Biochemist: The target is an XRE family transcriptional regulator from Spirochaetota, and the sequence here may be only one domain of it. The binder is a nanobody.
Target sequence: MKNREIGQAIKELRLQKNMTQEELIEKADLSRSQLYYIESGRRTPRLPTIYSICAALELTFLEFVHYLYRYSPTSSTPSISSIDAPGATIG
Starting nanobody: QVQLQESGGGLVEAGGSLRLSCLGSGLFSEVIAMGWFRQAPGKEREFVASILFLFDRTNYADSVKGRFTISRDNAKNTVYLQMSSLKPEDTAVYYCAGLKRYGDYVWGQGTQVTVSS

In silico complex, binder last:
Amino acid sequence: MKNREIGQAIKELRLQKNMTQEELIEKADLSRSQLYYIESGRRTPRLPTIYSICAALELTFLEFVHYLYRYSPTSSTPSISSIDAPGATIG
Amino acid sequence: QVQLQESGGGLVEAGGSLRLSCLGSGLFSEVIAMGWFRQAPGKEREFVASILFLFDRTNYADSVKGRFTISRDNAKNTVYLQMSSLKPEDTAVYYCAGLKRYGDYVWGQGTQVTVSS
Repeated sequence: MKNREIGQAIKELRLQKNMTQEELIEKADLSRSQLYYIESGRRTPRLPTIYSICAALELTFLEFVHYLYRYSPTSSTPSISSIDAPGATIG
Repeated sequence: QVQLQESGGGLVEAGGSLRLSCLGSGLFSEVIAMGWFRQAPGKEREFVASILFLFDRTNYADSVKGRFTISRDNAKNTVYLQMSSLKPEDTAVYYCAGLKRYGDYVWGQGTQVTVSS
């Protein structure tokens, strides 16, 4: 999973909750630059950062991975079984 | 392209109820969530409610919690806003919005809701 896809998903899920970047920064204990680079796809978040973002969005990690898989560019073919999300863990 | 069509607006007395509908058509596979925004005269457009399609996870503005319910019909690309205990301050043009991938919104044309005291 490319960092652009992860950042895109974070932005989409944040917007669905009508949450500003500042609100996500605060809830997930991030810096403004961290979130800016993550959402723009310039940095891949590490696993602890992804967990913090999921908690702030009120999603489990597995729900977040499911969202990525559902909307991944490779999801047009259901036979792709490996999830390419960086830092994905069995929860 | 995605097109959204609102319906169900009108005049209702305070304390009354109204149900808005939003029908989506076109390339709807790009839409990950739908919701409602409203704009009262002289005010900025404000968020009312949204629903995330994958999990049917809802979100509401504090001003409408407990009075409004968002839902959808997964077979029809239609989202509903059930409004109850309406107040004059709920008077606004209500816009359906589709949240597309990449964070872009698509908007309907709006439907007027007027709550008389």
Every effect we discuss rests on an interface score from a structure prediction model, so structures and outcomes alike are computed, not measured. Trial 1 is F55S, in CDR2, counting residues straight along the chain. How does it fare?

Structural biologist: It is predicted to destabilize the complex severely, and the starting design remains the running best. The binder's F55 lies against the target's L59, E63 and H66. With S55 the model no longer settles on a reliable pose, so there are no new contacts to read. Probably a small polar side chain cannot replace the broad aromatic surface.

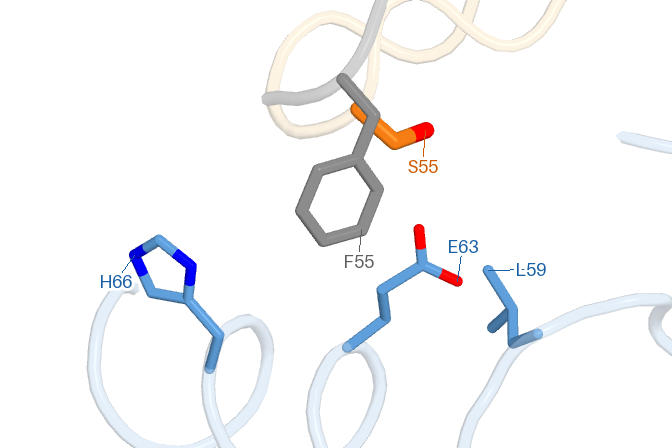
Close-up of F55S, laid onto the earlier design's pose, with the old side chain gray, the new one orange and the target's L59, E63 and H66 blue. Each close-up shows one of several predicted models, with close polar atoms joined by dashes; the text counts only contacts that most of the models share.

Biochemist: Trial 2 moves to CDR3, with Y105P on the starting design. What does the calculation say?

Structural biologist: It strongly disfavors the mutation, which is not kept. Y105 only grazes the target's L15, so the lost contact hardly explains so large a drop. Proline restricts the backbone, which may disturb the loop, but without a dependable pose that stays a guess.

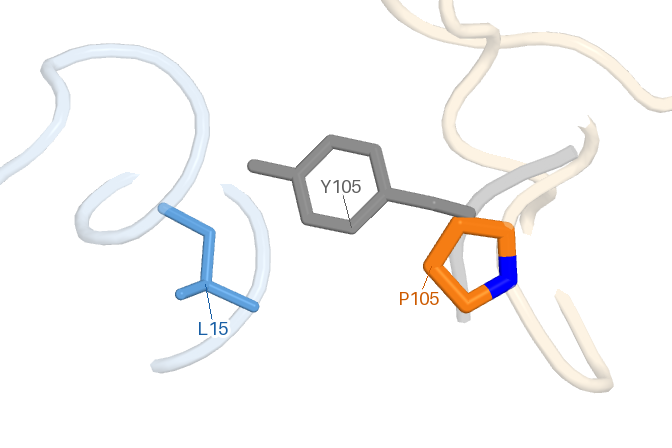
Close-up of Y105P, laid onto the earlier design's pose, beside the target's L15.

Biochemist: Trial 3 returns to CDR2 with F55K. Does a long, positively charged side chain suit this spot?

Structural biologist: Predicted affinity falls sharply, and the start still stands as the running best. F55 covers the target's L59, E63 and H66, and K55 gives no trustworthy pose. One might expect lysine to be drawn to the acidic E63. That it does so badly suggests that the aromatic surface matters more here than a possible charge pair.

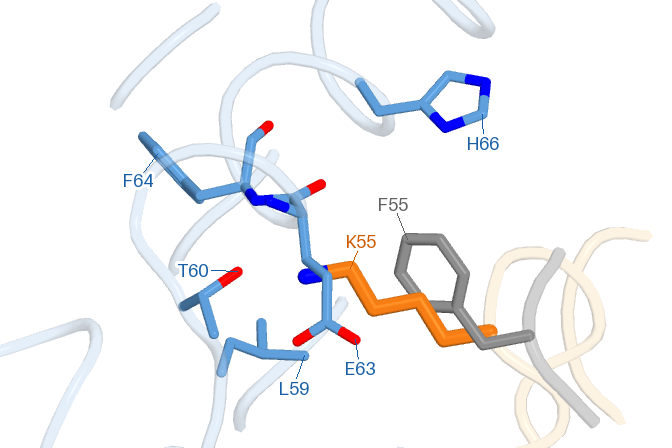
Close-up of F55K, laid onto the earlier design's pose, with the target's L59, T60, E63, F64 and H66.

Biochemist: Trial 4 combines three mutations: V31T and A33G in CDR1, and Y105W in CDR3. Where does the combination land?

Structural biologist: It comes out ahead in the prediction, so T31, G33 and W105 are all carried forward. W105 now rests firmly on the target's L15, which Y105 only grazed, and its larger aromatic surface plausibly helps. T31 stays at the edge of the target's Y71, as V31 did, while G33 keeps only a slight touch on Q16, where A33 packed.

The pose also shifts. The binder's I51 gains a hydrogen bond to the target's Q16 through its own backbone, and L54 reaches Y71. In exchange, R57 loses its backbone hydrogen bond to Q16 and its packing on L59, and N59 no longer packs on K17. The three mutations share the credit.

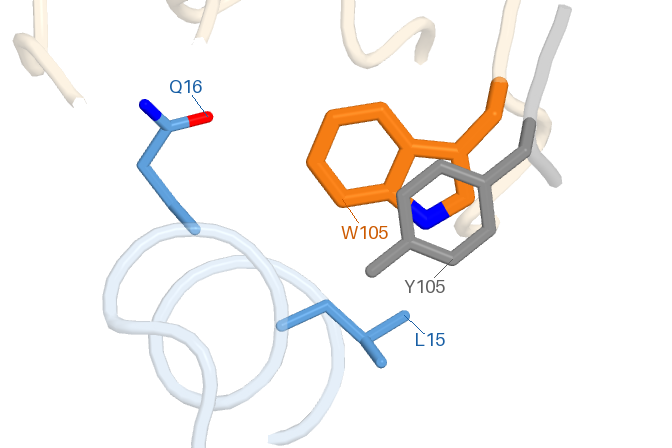
Close-up of Y105W, with the target's L15 and Q16.

Biochemist: Trial 5 puts D56M, in CDR2, on that new running best. What happens?

Structural biologist: The mutation is predicted to destabilize the complex, though not drastically, and D56 stays. D56 sits against the target's P86, whereas M56 has no lasting contact with the target. N59 recovers its packing on K17, but that evidently doesn't compensate. Losing the P86 contact may be part of the reason.

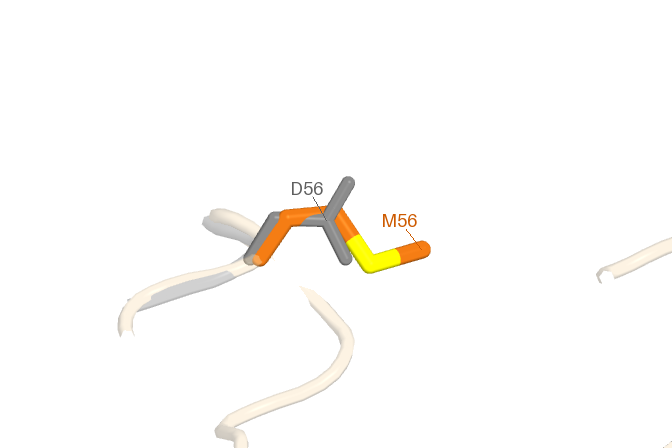
Close-up of D56M, with the old binder laid onto the new pose and no target residue near enough to be drawn.

Biochemist: Trial 6 is L52S, also in CDR2. Is the leucine needed?

Structural biologist: The prediction says so: L52S comes out far behind and is dropped. L52 packs on the target's L13 and Q16, and with S52 the pose is no longer reliable. Serine is small and polar, so it probably gives L13 too little hydrophobic contact.

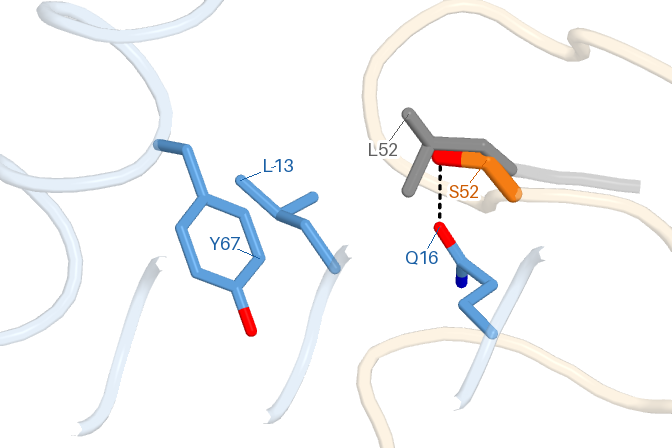
Close-up of L52S, with the target's L13, Q16 and Y67.

Biochemist: Trial 7 enlarges a CDR1 residue, I32W. Does the extra aromatic surface pay off?

Structural biologist: No, predicted affinity drops steeply and I32 is retained. In the running best, I32 touches the target's E12, Y67 and Y71. The model finds no convincing placement with W32, perhaps because tryptophan is too bulky for the space.

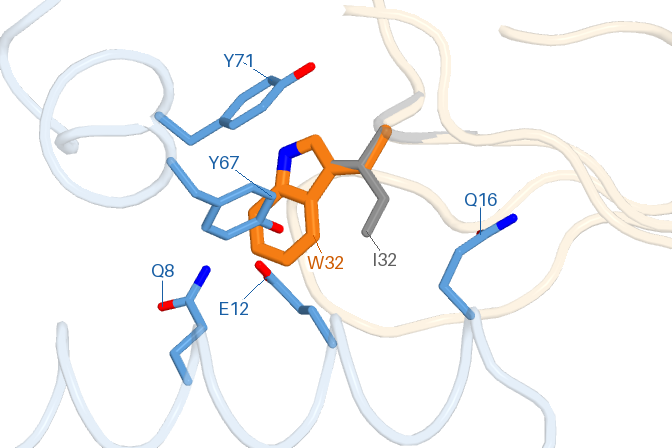
Close-up of I32W, laid onto the earlier design's pose, with the target's Q8, E12, Q16, Y67 and Y71.

Biochemist: Trial 8 changes three sites: S29D in CDR1, L54I in CDR2 and R101H in CDR3. What is the result?

Structural biologist: The set is heavily disfavored by the calculation, and none of it is kept. S29 has no steady contact with the target. L54 packs on H66, Y67, R70 and Y71, while R101 forms a salt bridge with E12 and a hydrogen bond to the backbone of Y71. Histidine is less reliably charged than arginine, so a weaker salt bridge is one possible cause, but the trial cannot separate the three mutations.

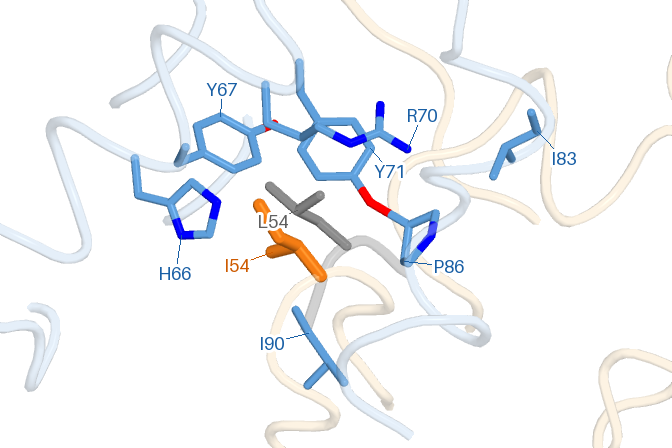
Close-up of L54I, with the target's H66, Y67, R70, Y71, I83, P86 and I90.

Biochemist: Trial 9 is another triple: L54R and N59D in CDR2, with G103A in CDR3. How does it compare with the running best?

Structural biologist: Far behind it in the prediction, so all three are discarded. L54R would put a positive charge where leucine packs beside the target's R70, and like charges repel. N59D alters a residue that hydrogen-bonds to K17, including its backbone, while G103 merely brushes E12 and L15. With no dependable pose, the blame can't be divided.

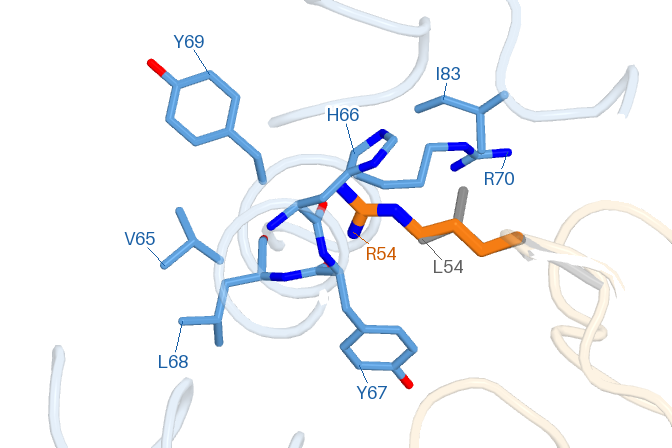
Close-up of L54R, laid onto the earlier design's pose, with the target's V65, H66, Y67, L68, Y69, R70 and I83.

Biochemist: Trial 10 tests N59D by itself. Does that separate the effects?

Structural biologist: In part. N59D alone is predicted to destabilize the complex severely, so it is enough to spoil the design, though L54R and G103A remain unjudged. N59 stays. Aspartate is close to asparagine in size, and its negative charge might be expected to suit the target's K17. The likelier inference is that the neutral amide is what serves the hydrogen bonds there.

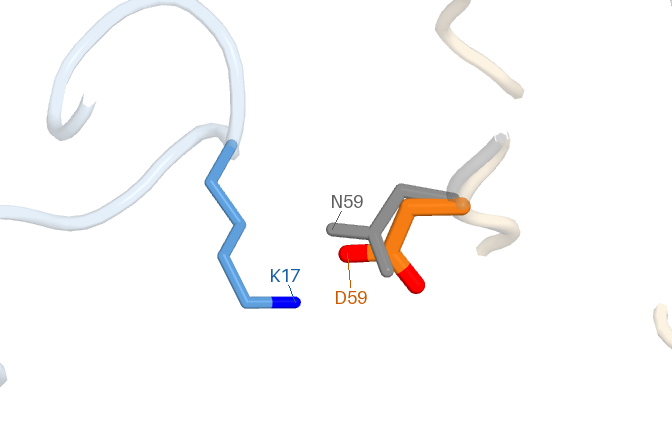
Close-up of N59D, laid onto the earlier design's pose, beside the target's K17.

Biochemist: Trial 11 joins M34T in CDR1 to S50N and D56F in CDR2. What does the model make of it?

Structural biologist: It places the trio far below the running best, which is unchanged. M34 bonds to the target's Q16 through its own backbone, S50 hydrogen-bonds to the backbone of Q16, and D56 touches P86. S50N adds bulk close to Q16, which may hurt, but no single mutation can be held responsible.

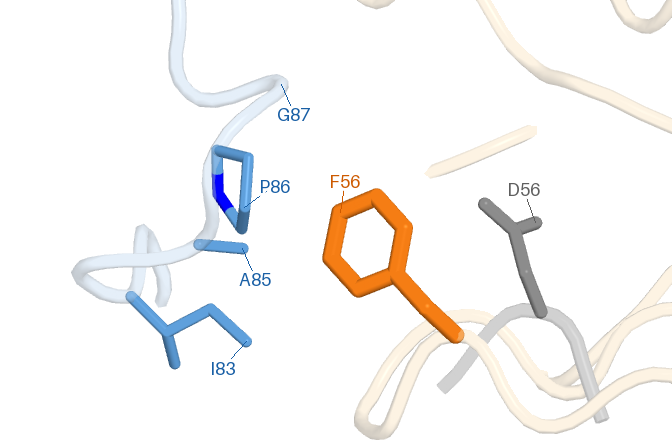
Close-up of D56F, with the target's I83, A85, P86 and G87.

Biochemist: Trial 12 spans all three loops: G33H in CDR1, F55E in CDR2 and W105F in CDR3. And the outcome?

Structural biologist: A large predicted loss of affinity, and all three are rejected. F55 again covers L59, E63 and H66 on the target, and E55 would bring a negative charge near the acidic E63. That fits the failures of S55 and K55, but G33H and W105F, which alters the packing on L15, could contribute too.

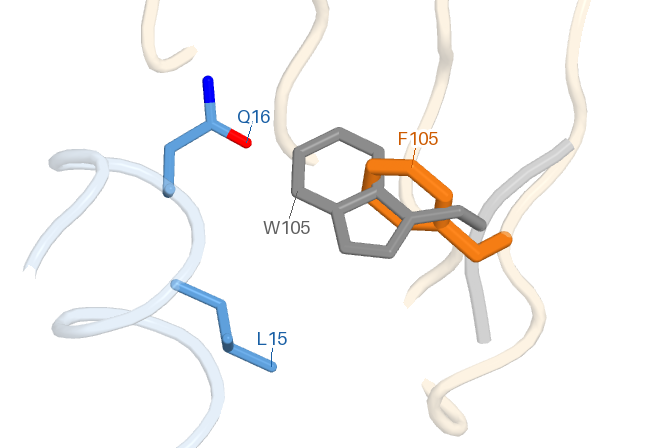
Close-up of W105F, laid onto the earlier design's pose, with the target's L15 and Q16.

Biochemist: Trial 13 is a single CDR1 mutation, T31D. Does it matter?

Structural biologist: It comes out behind in the prediction, by a moderate margin, so T31 stays. Both T31 and D31 just skim the target's Y71, and no other contact changes. The contacts therefore don't explain the loss.

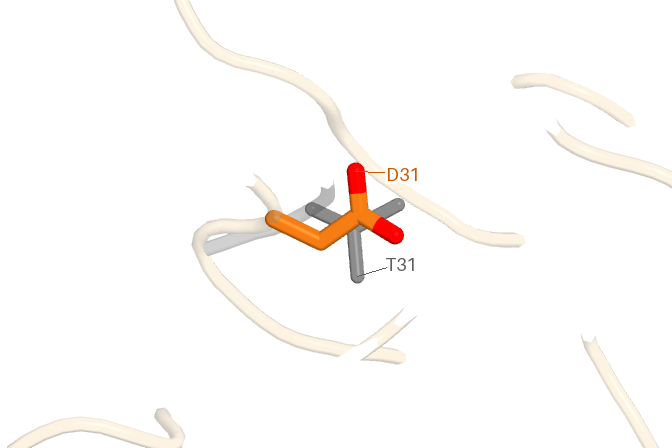
Close-up of T31D, with no target residue near enough to be drawn.

Biochemist: Trial 14 is G103D, in CDR3. Which way does it go?

Structural biologist: Neither: predicted affinity is essentially unchanged, and G103 is kept. The slight touch of G103 on the target's E12 and L15 disappears. Meanwhile R101 gains a salt bridge with E5, and Y102 a hydrogen bond to the same residue. These additions bring no net benefit in the score.

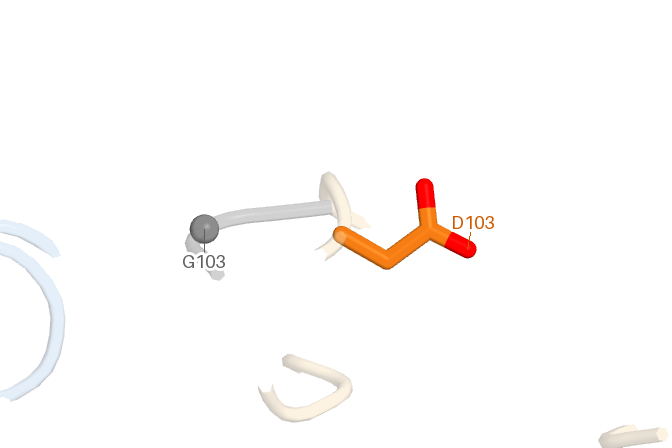
Close-up of G103D, with the old binder laid onto the new pose and no target residue near enough to be drawn.

Biochemist: Trial 15 trims a CDR1 residue, I32V. What does the slightly smaller side chain do?

Structural biologist: It is predicted to stabilize the complex, and V32 joins the running best. V32 still packs on the target's Y67 and Y71 but gives up E12. R57 in CDR2 rearranges as well: it gains hydrogen bonds to Q16 and loses its salt bridge with E63 and its bond to the backbone of E58, ending up near the like-charged K17. I51 also loses its backbone bond to Q16. Since W32 fails and V32 gains, a compact hydrophobic residue seems to fit best.

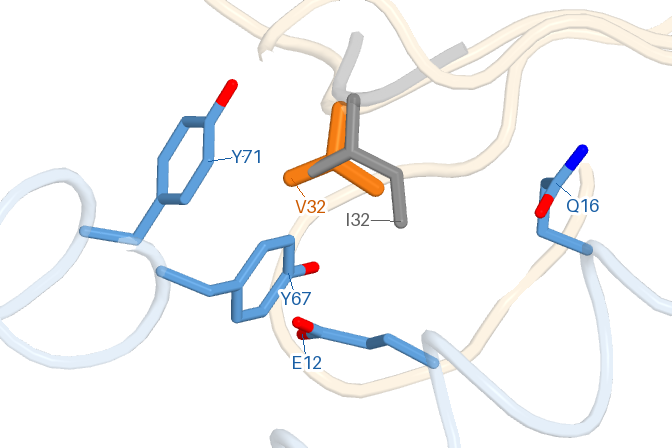
Close-up of I32V, with the target's E12, Q16, Y67 and Y71.

Biochemist: Trial 16 is L52W, in CDR2. Is more hydrophobic surface useful here?

Structural biologist: Not by this calculation, which disfavors it strongly, so L52 remains. W52 actually touches more of the target, adding K17 and L59 to L13 and Q16, and R57 regains E63 and the backbone of E58. But S50 and R57 lose hydrogen bonds to Q16. Tryptophan's bulk may be what upsets them.

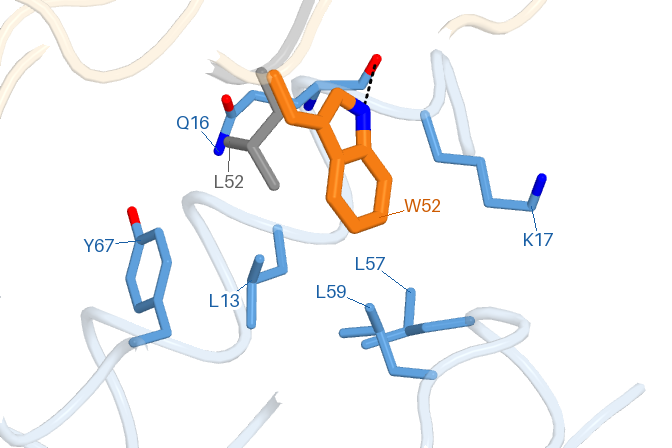
Close-up of L52W, with the target's L13, Q16, K17, L57, L59 and Y67.

Biochemist: Trial 17 strips a CDR3 side chain, Y102G. What becomes of the complex?

Structural biologist: Predicted affinity rises, and G102 is carried forward. The packing of Y102 on the target's Q8 goes, as does L54's contact with Y71. The hydrogen bond from residue 102's own backbone to E12 survives, which suggests the tyrosine side chain is dispensable. The contacts show only losses, so they don't account for the gain itself.

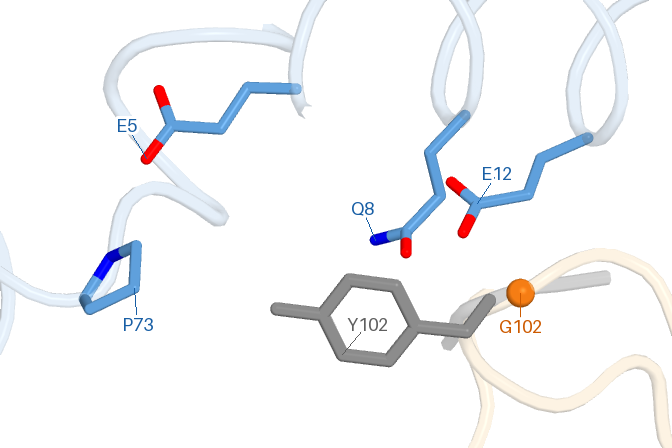
Close-up of Y102G, with the target's E5, Q8, E12 and P73.

Biochemist: Which design finishes as the overall best?

Structural biologist: The one from trial 17, carrying V31T, I32V, A33G, Y102G and Y105W. It is predicted to be far better than the start, with a confident modelled interface.
Final nanobody: QVQLQESGGGLVEAGGSLRLSCLGSGLFSETVGMGWFRQAPGKEREFVASILFLFDRTNYADSVKGRFTISRDNAKNTVYLQMSSLKPEDTAVYYCAGLKRGGDWVWGQGTQVTVSS

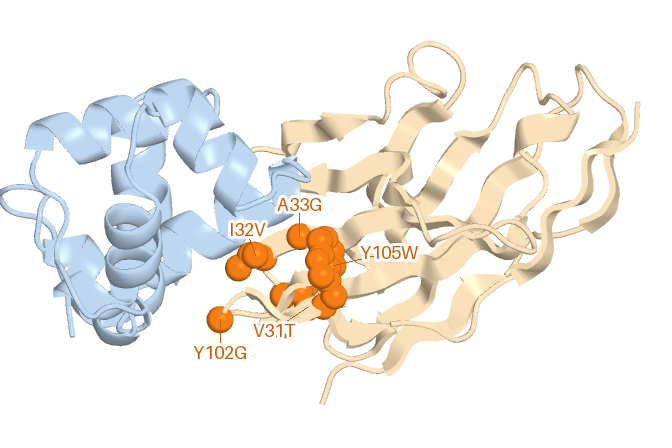
The whole final complex, target pale blue and binder pale orange, with the side chains that differ from the start as orange spheres.

Biochemist: So what does this target want from a binder?

Structural biologist: The predictions favor a hydrophobic core with well-placed polar contacts around it. Position 55 calls for a large aromatic over the target's L59, E63 and H66; serine and lysine both fail there. Position 52 wants leucine against L13 and Q16, since serine and tryptophan both do badly. At 32, compact valine beats isoleucine, and tryptophan should be avoided.

Among the polar positions, N59 should stay asparagine for K17, because aspartate alone is ruinous in the prediction. S50 and R57 bond to Q16 in the final model, and R101 pairs with E12, though no trial tests these three singly.

In CDR3, W105 on L15 looks useful, but it arrived with T31 and G33, so its own share is unknown. Proline at 105 is best avoided. Glycine at 102 is favored, provided the backbone bond to E12 remains. At the edges, the predictions advise against D31 and M56. More contact is not automatically better: W52 touches more of the target and still loses.